The target is a bacterial HEPN domain-containing protein.

Target sequence: MKPPEQVKREFTRQWIQKAENDLNAAAALLNAREPFPDIAAFHAQQTAEKFLKAFLVWHQVEYPKTHDIGELLNLVAKVDKPLADSLREATVLTDYSVDVRYPGDLSELTLENARKAVKSARKVRETILHQIPVDLQ

Starting binder: SREEILKEADELEEVVNEIRASGVDDPSSSEVKFIKGEIKALYSEVLHKRYGLSLEEVKEIANVDDDDHDIILITALNAIRFVKSQ

Every structure and outcome here is a computed prediction, not an experimental result.

## Candidate 1: positions 70 and 81

Q: Does swapping the binder's aspartate 70 to tyrosine and arginine 81 to leucine improve on the starting design?

A: No, it's a large predicted step backward, with no reliable placement on the target. Originally, Asp70 touches target Val98, and Arg81 forms a salt bridge with target Asp38. Leucine cannot keep that bridge, though either swap could be responsible.

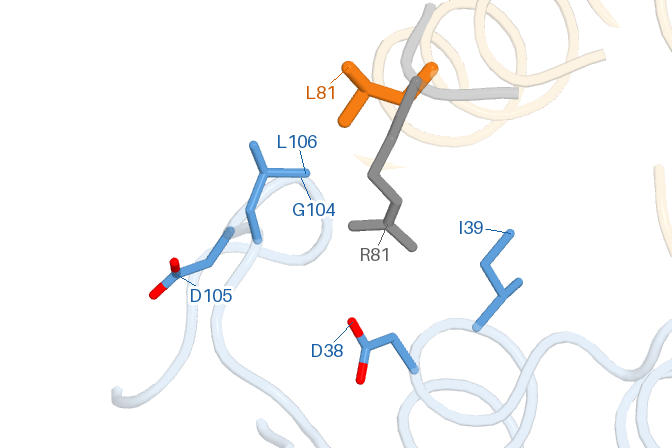
Arginine 81 (gray) to leucine (orange), with target residues including Asp38, Ile39 and Leu106 in blue. Dashes in these pictures mark polar contacts in a single prediction; the text follows the consensus of the predictions, so the two can differ.

## Candidate 2: positions 47, 50 and 61

Q: Would leucine 47 to alanine, arginine 50 to leucine and isoleucine 61 to threonine mature affinity?

A: No, predicted affinity erodes. Position 61 trades target Ala25 for Asn24, and binder Phe82 loses target Ile39. Positions 47 and 50 make no lasting contact before or after, which casts suspicion on the smaller, more polar threonine without isolating it.

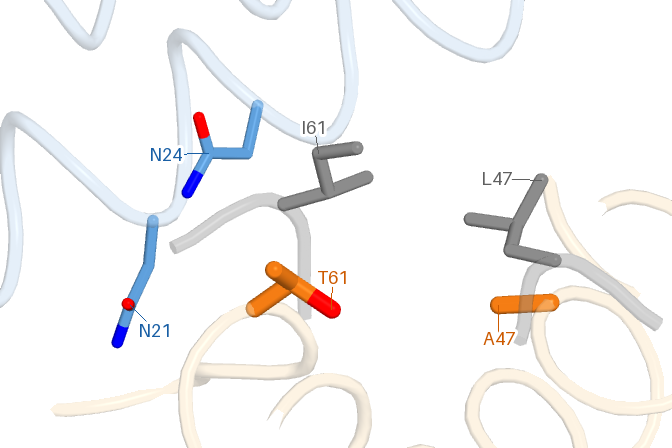
Isoleucine 61 to threonine and leucine 47 to alanine, with target Asn21 and Asn24 and the old binder overlaid on the new placement.

## Candidate 3: position 66

Q: Is aspartate 66 to serine likely to make the binder stickier?

A: No, predicted binding is about unchanged. Neither side chain engages the target consistently from this loop, so the charge seems dispensable here.

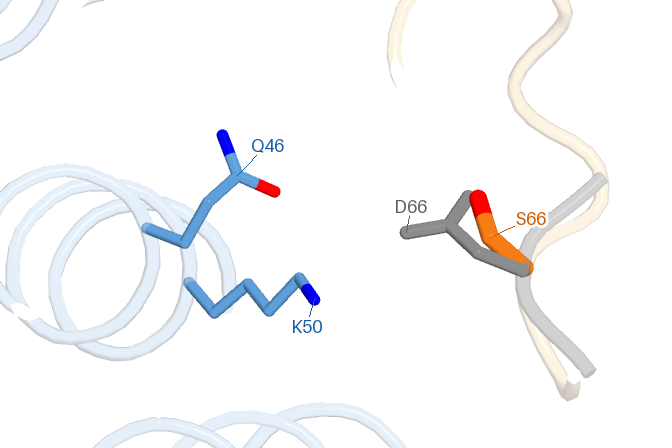
Aspartate 66 to serine, with target Gln46 and Lys50.

## Candidate 4: positions 20 and 61

Q: Is the binder improved by arginine 20 to valine and isoleucine 61 to aspartate?

A: It appears not; modelled binding worsens, and the placement becomes uncertain. In the incumbent, the best design so far, Arg20 rests against target Tyr102 and Ile61 against target Ala25. A charge beside alanine's methyl group may be costly, but the swaps aren't separated.

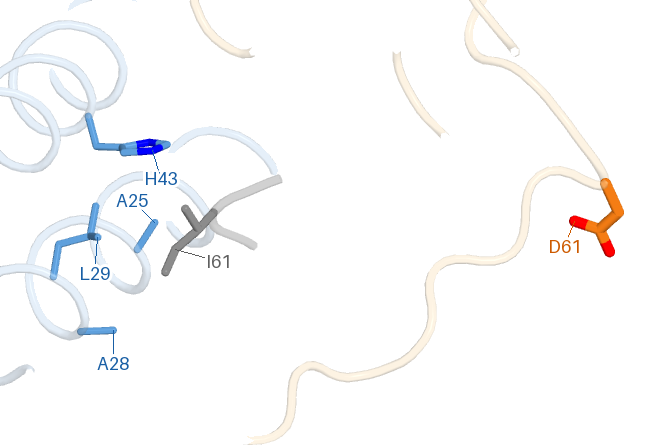
Isoleucine 61 to aspartate, overlaid on the earlier placement, with target Ala25, Ala28, Leu29 and His43.

## Candidate 5: positions 75, 77 and 82

Q: Do threonine 75 to aspartate, leucine 77 to isoleucine and phenylalanine 82 to tryptophan improve on the incumbent?

A: No, the prediction is far worse, with no dependable binding arrangement. On the incumbent's fourth helix, Thr75 grazes target Phe42, Leu77 meets target Pro103, and Phe82 nestles against target Leu29, Phe36 and Ile39. Added charge or bulk could disrupt this greasy surface.

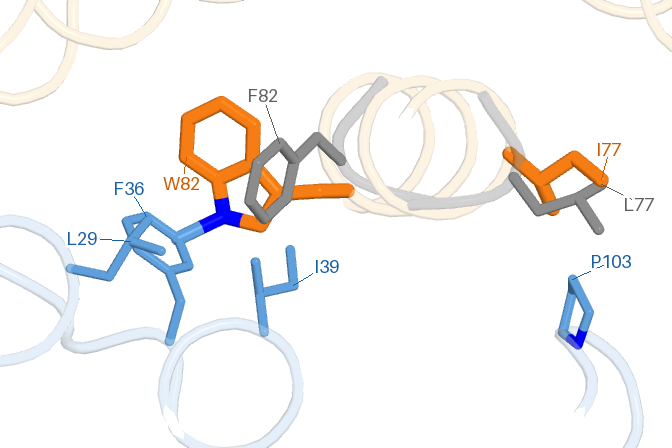
Phenylalanine 82 to tryptophan and leucine 77 to isoleucine, with target Leu29, Phe36, Ile39 and Pro103.

## Candidate 6: position 82

Q: Would phenylalanine 82 to tyrosine count as affinity-maturing?

A: No, it erodes computed affinity. The ring keeps target Phe36 but loses Leu29 and Ile39. Tyrosine adds only a hydroxyl, which probably suits this hydrophobic patch poorly.

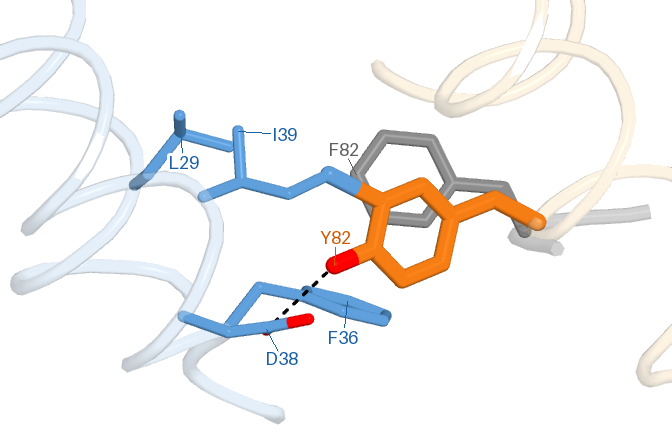
Phenylalanine 82 to tyrosine, with target Leu29, Phe36 and Ile39.

## Candidate 7: positions 60 and 74

Q: Are glutamate 60 to leucine and isoleucine 74 to glycine likely to make the binder stickier?

A: Yes, much stickier in the prediction, and this becomes the incumbent. Glu60 touches only target Asn21, whereas Leu60 also reaches Asn24 and Ala25. Gly74 gives up isoleucine's contacts with target Phe42, Tyr102 and Pro103, and merely brushes Val98.

The binder shifts: its Tyr43 meets target Ile39, its Leu47 meets target Phe36, and its Ile61 backbone hydrogen-bonds to target His43. Some contacts go, including binder Asp68's hydrogen bond to target His67. Better nonpolar packing at 60 and less bulk at 74 may allow this reseating, but neither swap can be credited alone.

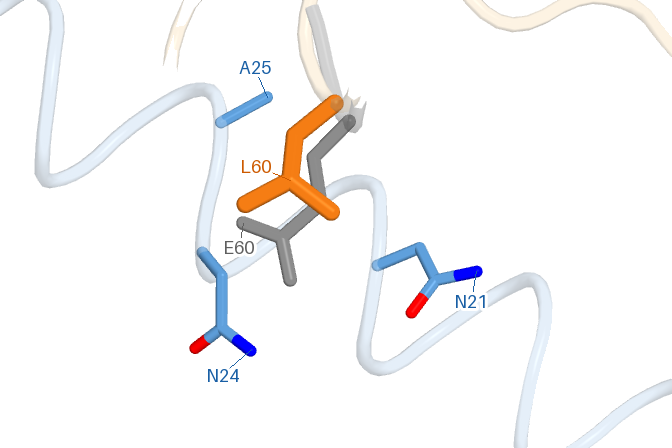
Glutamate 60 to leucine, with target Asn21, Asn24 and Ala25.

## Candidate 8: position 66

Q: Is the binder improved by aspartate 66 to glutamate?

A: It appears so; predicted binding strengthens, and the swap is kept. Asp66 hydrogen-bonds through its backbone to target Lys18, while Glu66 forms a salt bridge with target Lys50, plausibly thanks to its longer reach. Binder Asp67 switches from that lysine to target Lys18, which also gains a hydrogen bond from binder Asp65's backbone.

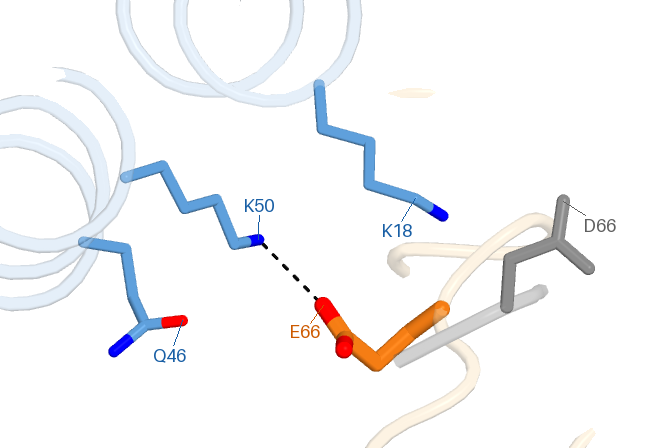
Aspartate 66 to glutamate, with target Lys18, Gln46 and Lys50.

## Candidate 9: positions 60 and 67

Q: Do leucine 60 to arginine and aspartate 67 to glycine beat the incumbent?

A: No, they are a big predicted step backward. Arg60 keeps target Asn21 but loses Asn24 and Ala25, and Gly67 forfeits the salt bridge to target Lys18. Both losses could matter.

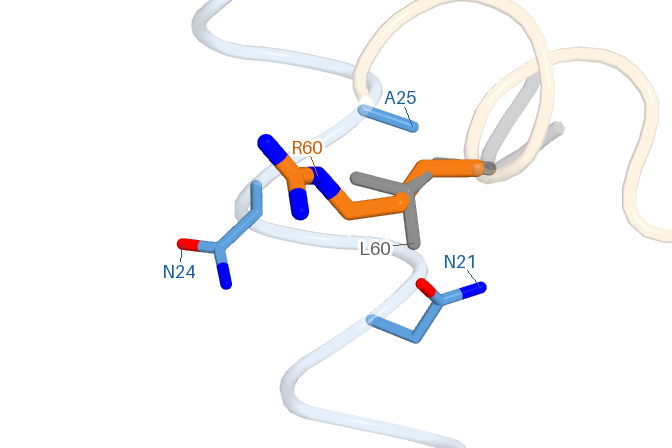
Leucine 60 to arginine, with target Asn21, Asn24 and Ala25.

## Candidate 10: position 77

Q: Would leucine 77 to lysine mature affinity?

A: No, modelled affinity stays essentially flat. With the binder reseated, neither residue holds a contact with the target, which probably explains why a charge is tolerated.

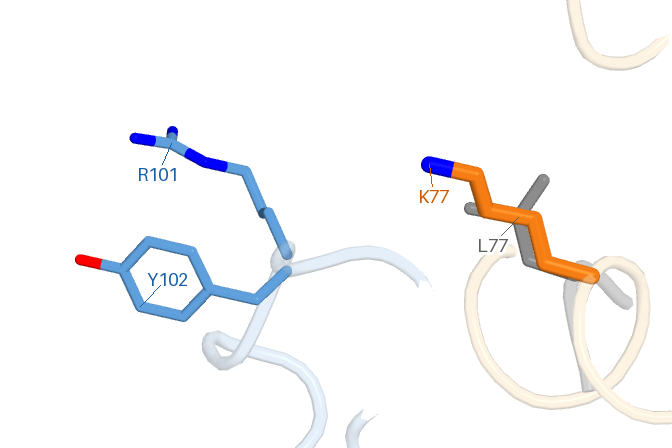
Leucine 77 to lysine, with target Arg101 and Tyr102.

## Candidate 11: positions 53, 68 and 81

Q: Are leucine 53 to phenylalanine, aspartate 68 to glutamate and arginine 81 to lysine likely to add stickiness?

A: No, expected binding is much the same, and the incumbent stays. The old residues only skim the target. Phe53 now lies against target Ala28, Leu29, Ala32 and Phe36, and Lys81 pairs with target Asp38. Glu68 pairs with target Lys53 but approaches the like-charged Glu49. Extra contacts need not mean a better design.

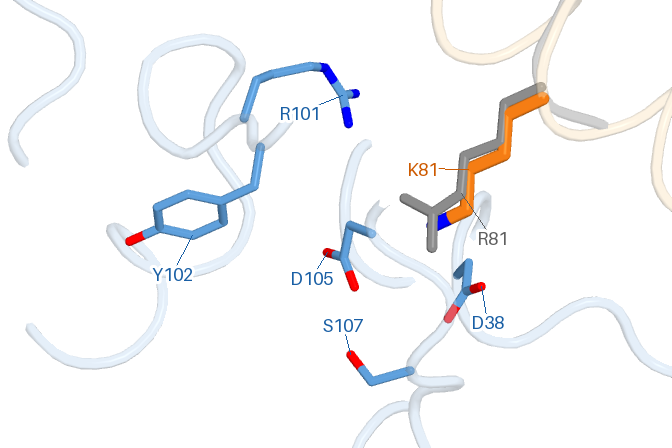
Arginine 81 to lysine, with target Asp38, Arg101 and Tyr102.

## Candidate 12: position 70

Q: Is the binder improved by aspartate 70 to glutamate?

A: It appears not; predicted binding worsens. A salt bridge with target Lys65 gives way to a hydrogen bond with target His67, near the negative Asp99. That exchange looks unfavorable, and binder Asp67 also loses its bridge to target Lys18.

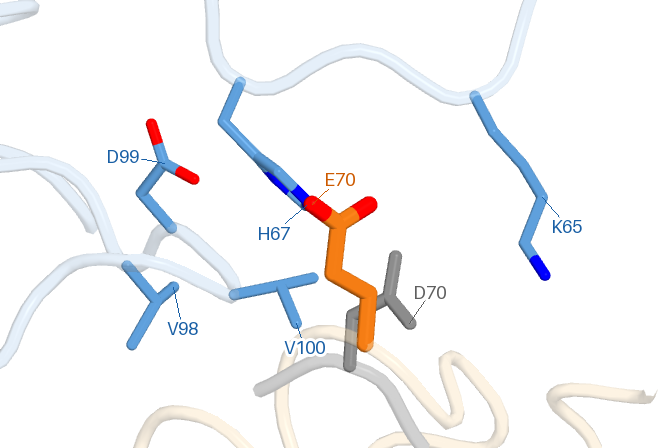
Aspartate 70 to glutamate, with target Lys65, His67 and Asp99.

## Candidate 13: position 82

Q: Is phenylalanine 82 to tyrosine an improvement on the current incumbent?

A: No, it's again a predicted step backward. Both rings touch target Phe36 and Ile39, so those contacts don't explain it. Partly burying a hydroxyl may be the cost.

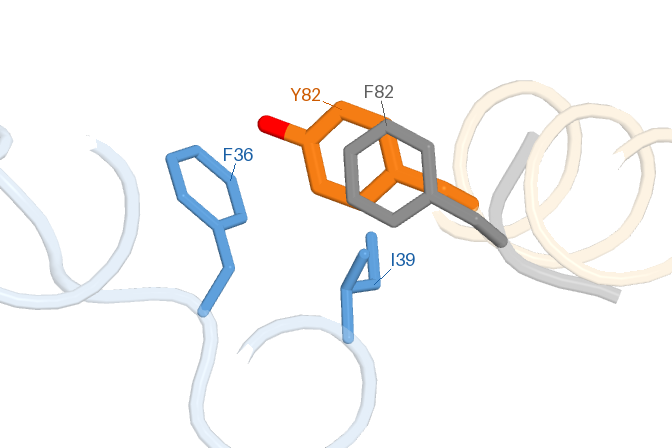
Phenylalanine 82 to tyrosine, with target Phe36 and Ile39.

## Candidate 14: positions 47, 51 and 61

Q: Would leucine 47 to proline, tyrosine 51 to leucine and isoleucine 61 to leucine mature affinity?

A: No, computed affinity stays about level, so none is kept. Positions 47 and 51 lose target Phe36, while Leu61 keeps target Leu29 but loses Ala25 and His43. The binder moves, gaining backbone hydrogen bonds with target Arg33 and a salt bridge from its Arg50 to target Glu34, which may compensate.

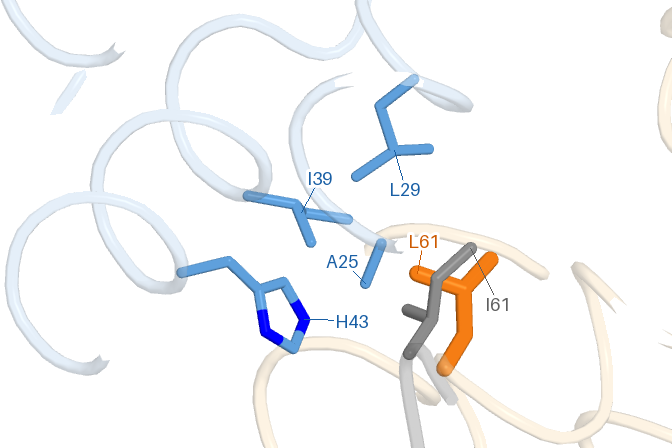
Isoleucine 61 to leucine, with target Ala25, Leu29 and His43.

## Candidate 15: position 78

Q: Is asparagine 78 to threonine likely to make the binder stickier?

A: No, predicted binding hardly changes. Threonine settles against target Phe42, which asparagine only grazes. Binder Asp65 loses target Lys18 and binder Ile71 loses target Val98, perhaps cancelling the gain.

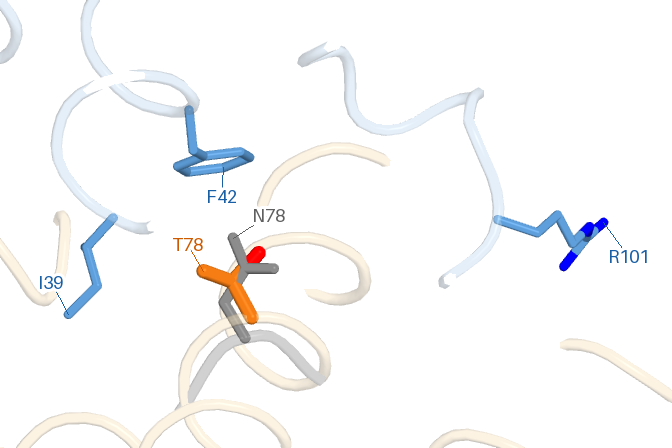
Asparagine 78 to threonine, with target Ile39, Phe42 and Arg101.

## Candidate 16: positions 64, 70 and 82

Q: Is the binder improved by valine 64 to glutamate, aspartate 70 to glutamate and phenylalanine 82 to leucine?

A: It appears so; modelled binding improves, giving a new incumbent. Position 64 has no stable contact either way, and Leu82 retains target Phe36 and Ile39. Glu70 again trades target Lys65 for His67, near Asp99. Since that swap hurts alone, one or both of its companions presumably help, though the contacts don't show how.

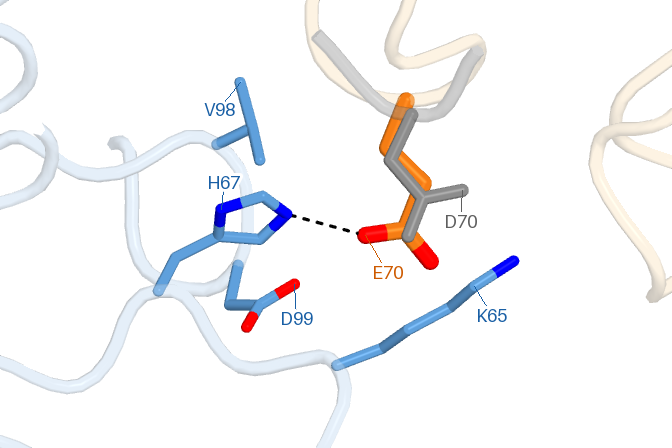
Aspartate 70 to glutamate, with target Lys65, His67, Val98 and Asp99.

## Candidate 17: position 61

Q: Does isoleucine 61 to asparagine improve on the incumbent?

A: No, it's a large predicted step backward. Ile61 sits against target Ala25 and Leu29, its backbone bonded to target His43; Asn61 touches target Asn21 instead. The binder shifts, and its Tyr43 and Leu47 lose target Ile39 and Phe36. A polar amide seems unable to replace this hydrophobic anchor.

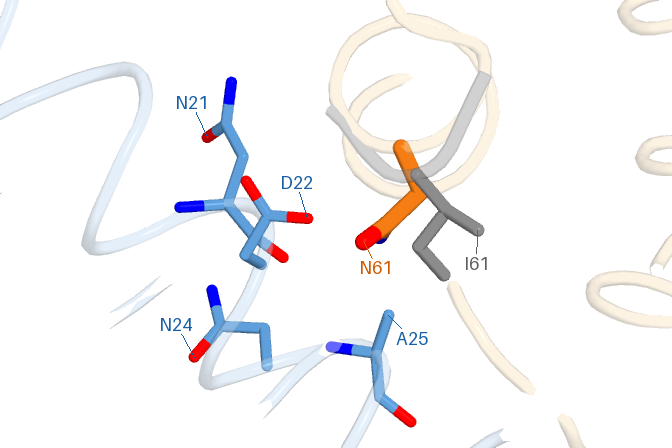
Isoleucine 61 to asparagine, with target Asn21, Asp22, Asn24 and Ala25 and the old binder overlaid on the new placement.

## What the target wants

Candidate 16 is the overall best, predicted to bind far better than the start, with a confidently modelled interface. It carries glutamate 60 to leucine, valine 64 to glutamate, aspartate 66 to glutamate, aspartate 70 to glutamate, isoleucine 74 to glycine and phenylalanine 82 to leucine.

Final binder: SREEILKEADELEEVVNEIRASGVDDPSSSEVKFIKGEIKALYSEVLHKRYGLSLEEVKLIANEDEDDHEIILGTALNAIRLVKSQ

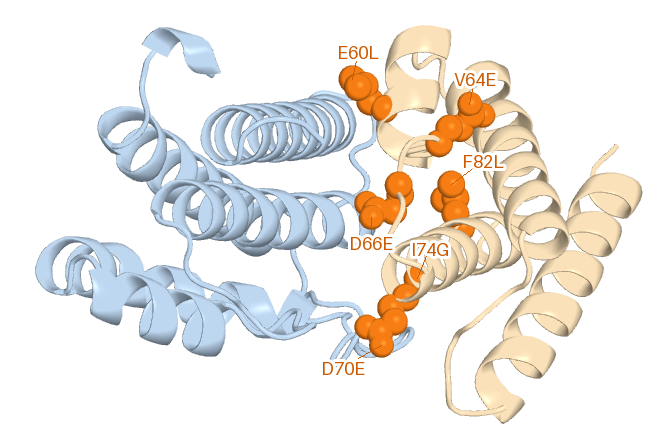
The final complex, with the target pale blue, the binder pale orange and side chains that differ from the start as orange spheres.

The predictions favor nonpolar side chains at binder positions 60 and 61, with leucine against target Asn21, Asn24 and Ala25, and isoleucine against target Ala25 and Leu29. Glycine at 74 is supported only alongside Leu60. Binder Tyr43, Leu47, Tyr51 and Leu82 cover the greasy patch at target Phe36 and Ile39, while binder Ile71 lies against target Gln46, His67 and Val98. In the binder's loop, the favored residues are acidic: Glu66 for target Lys50 and Asp67 for target Lys18.

The same predictions argue against polar residues at binder position 61, tyrosine at 82, glutamate at 70 on its own, and arginine at 60 combined with glycine at 67.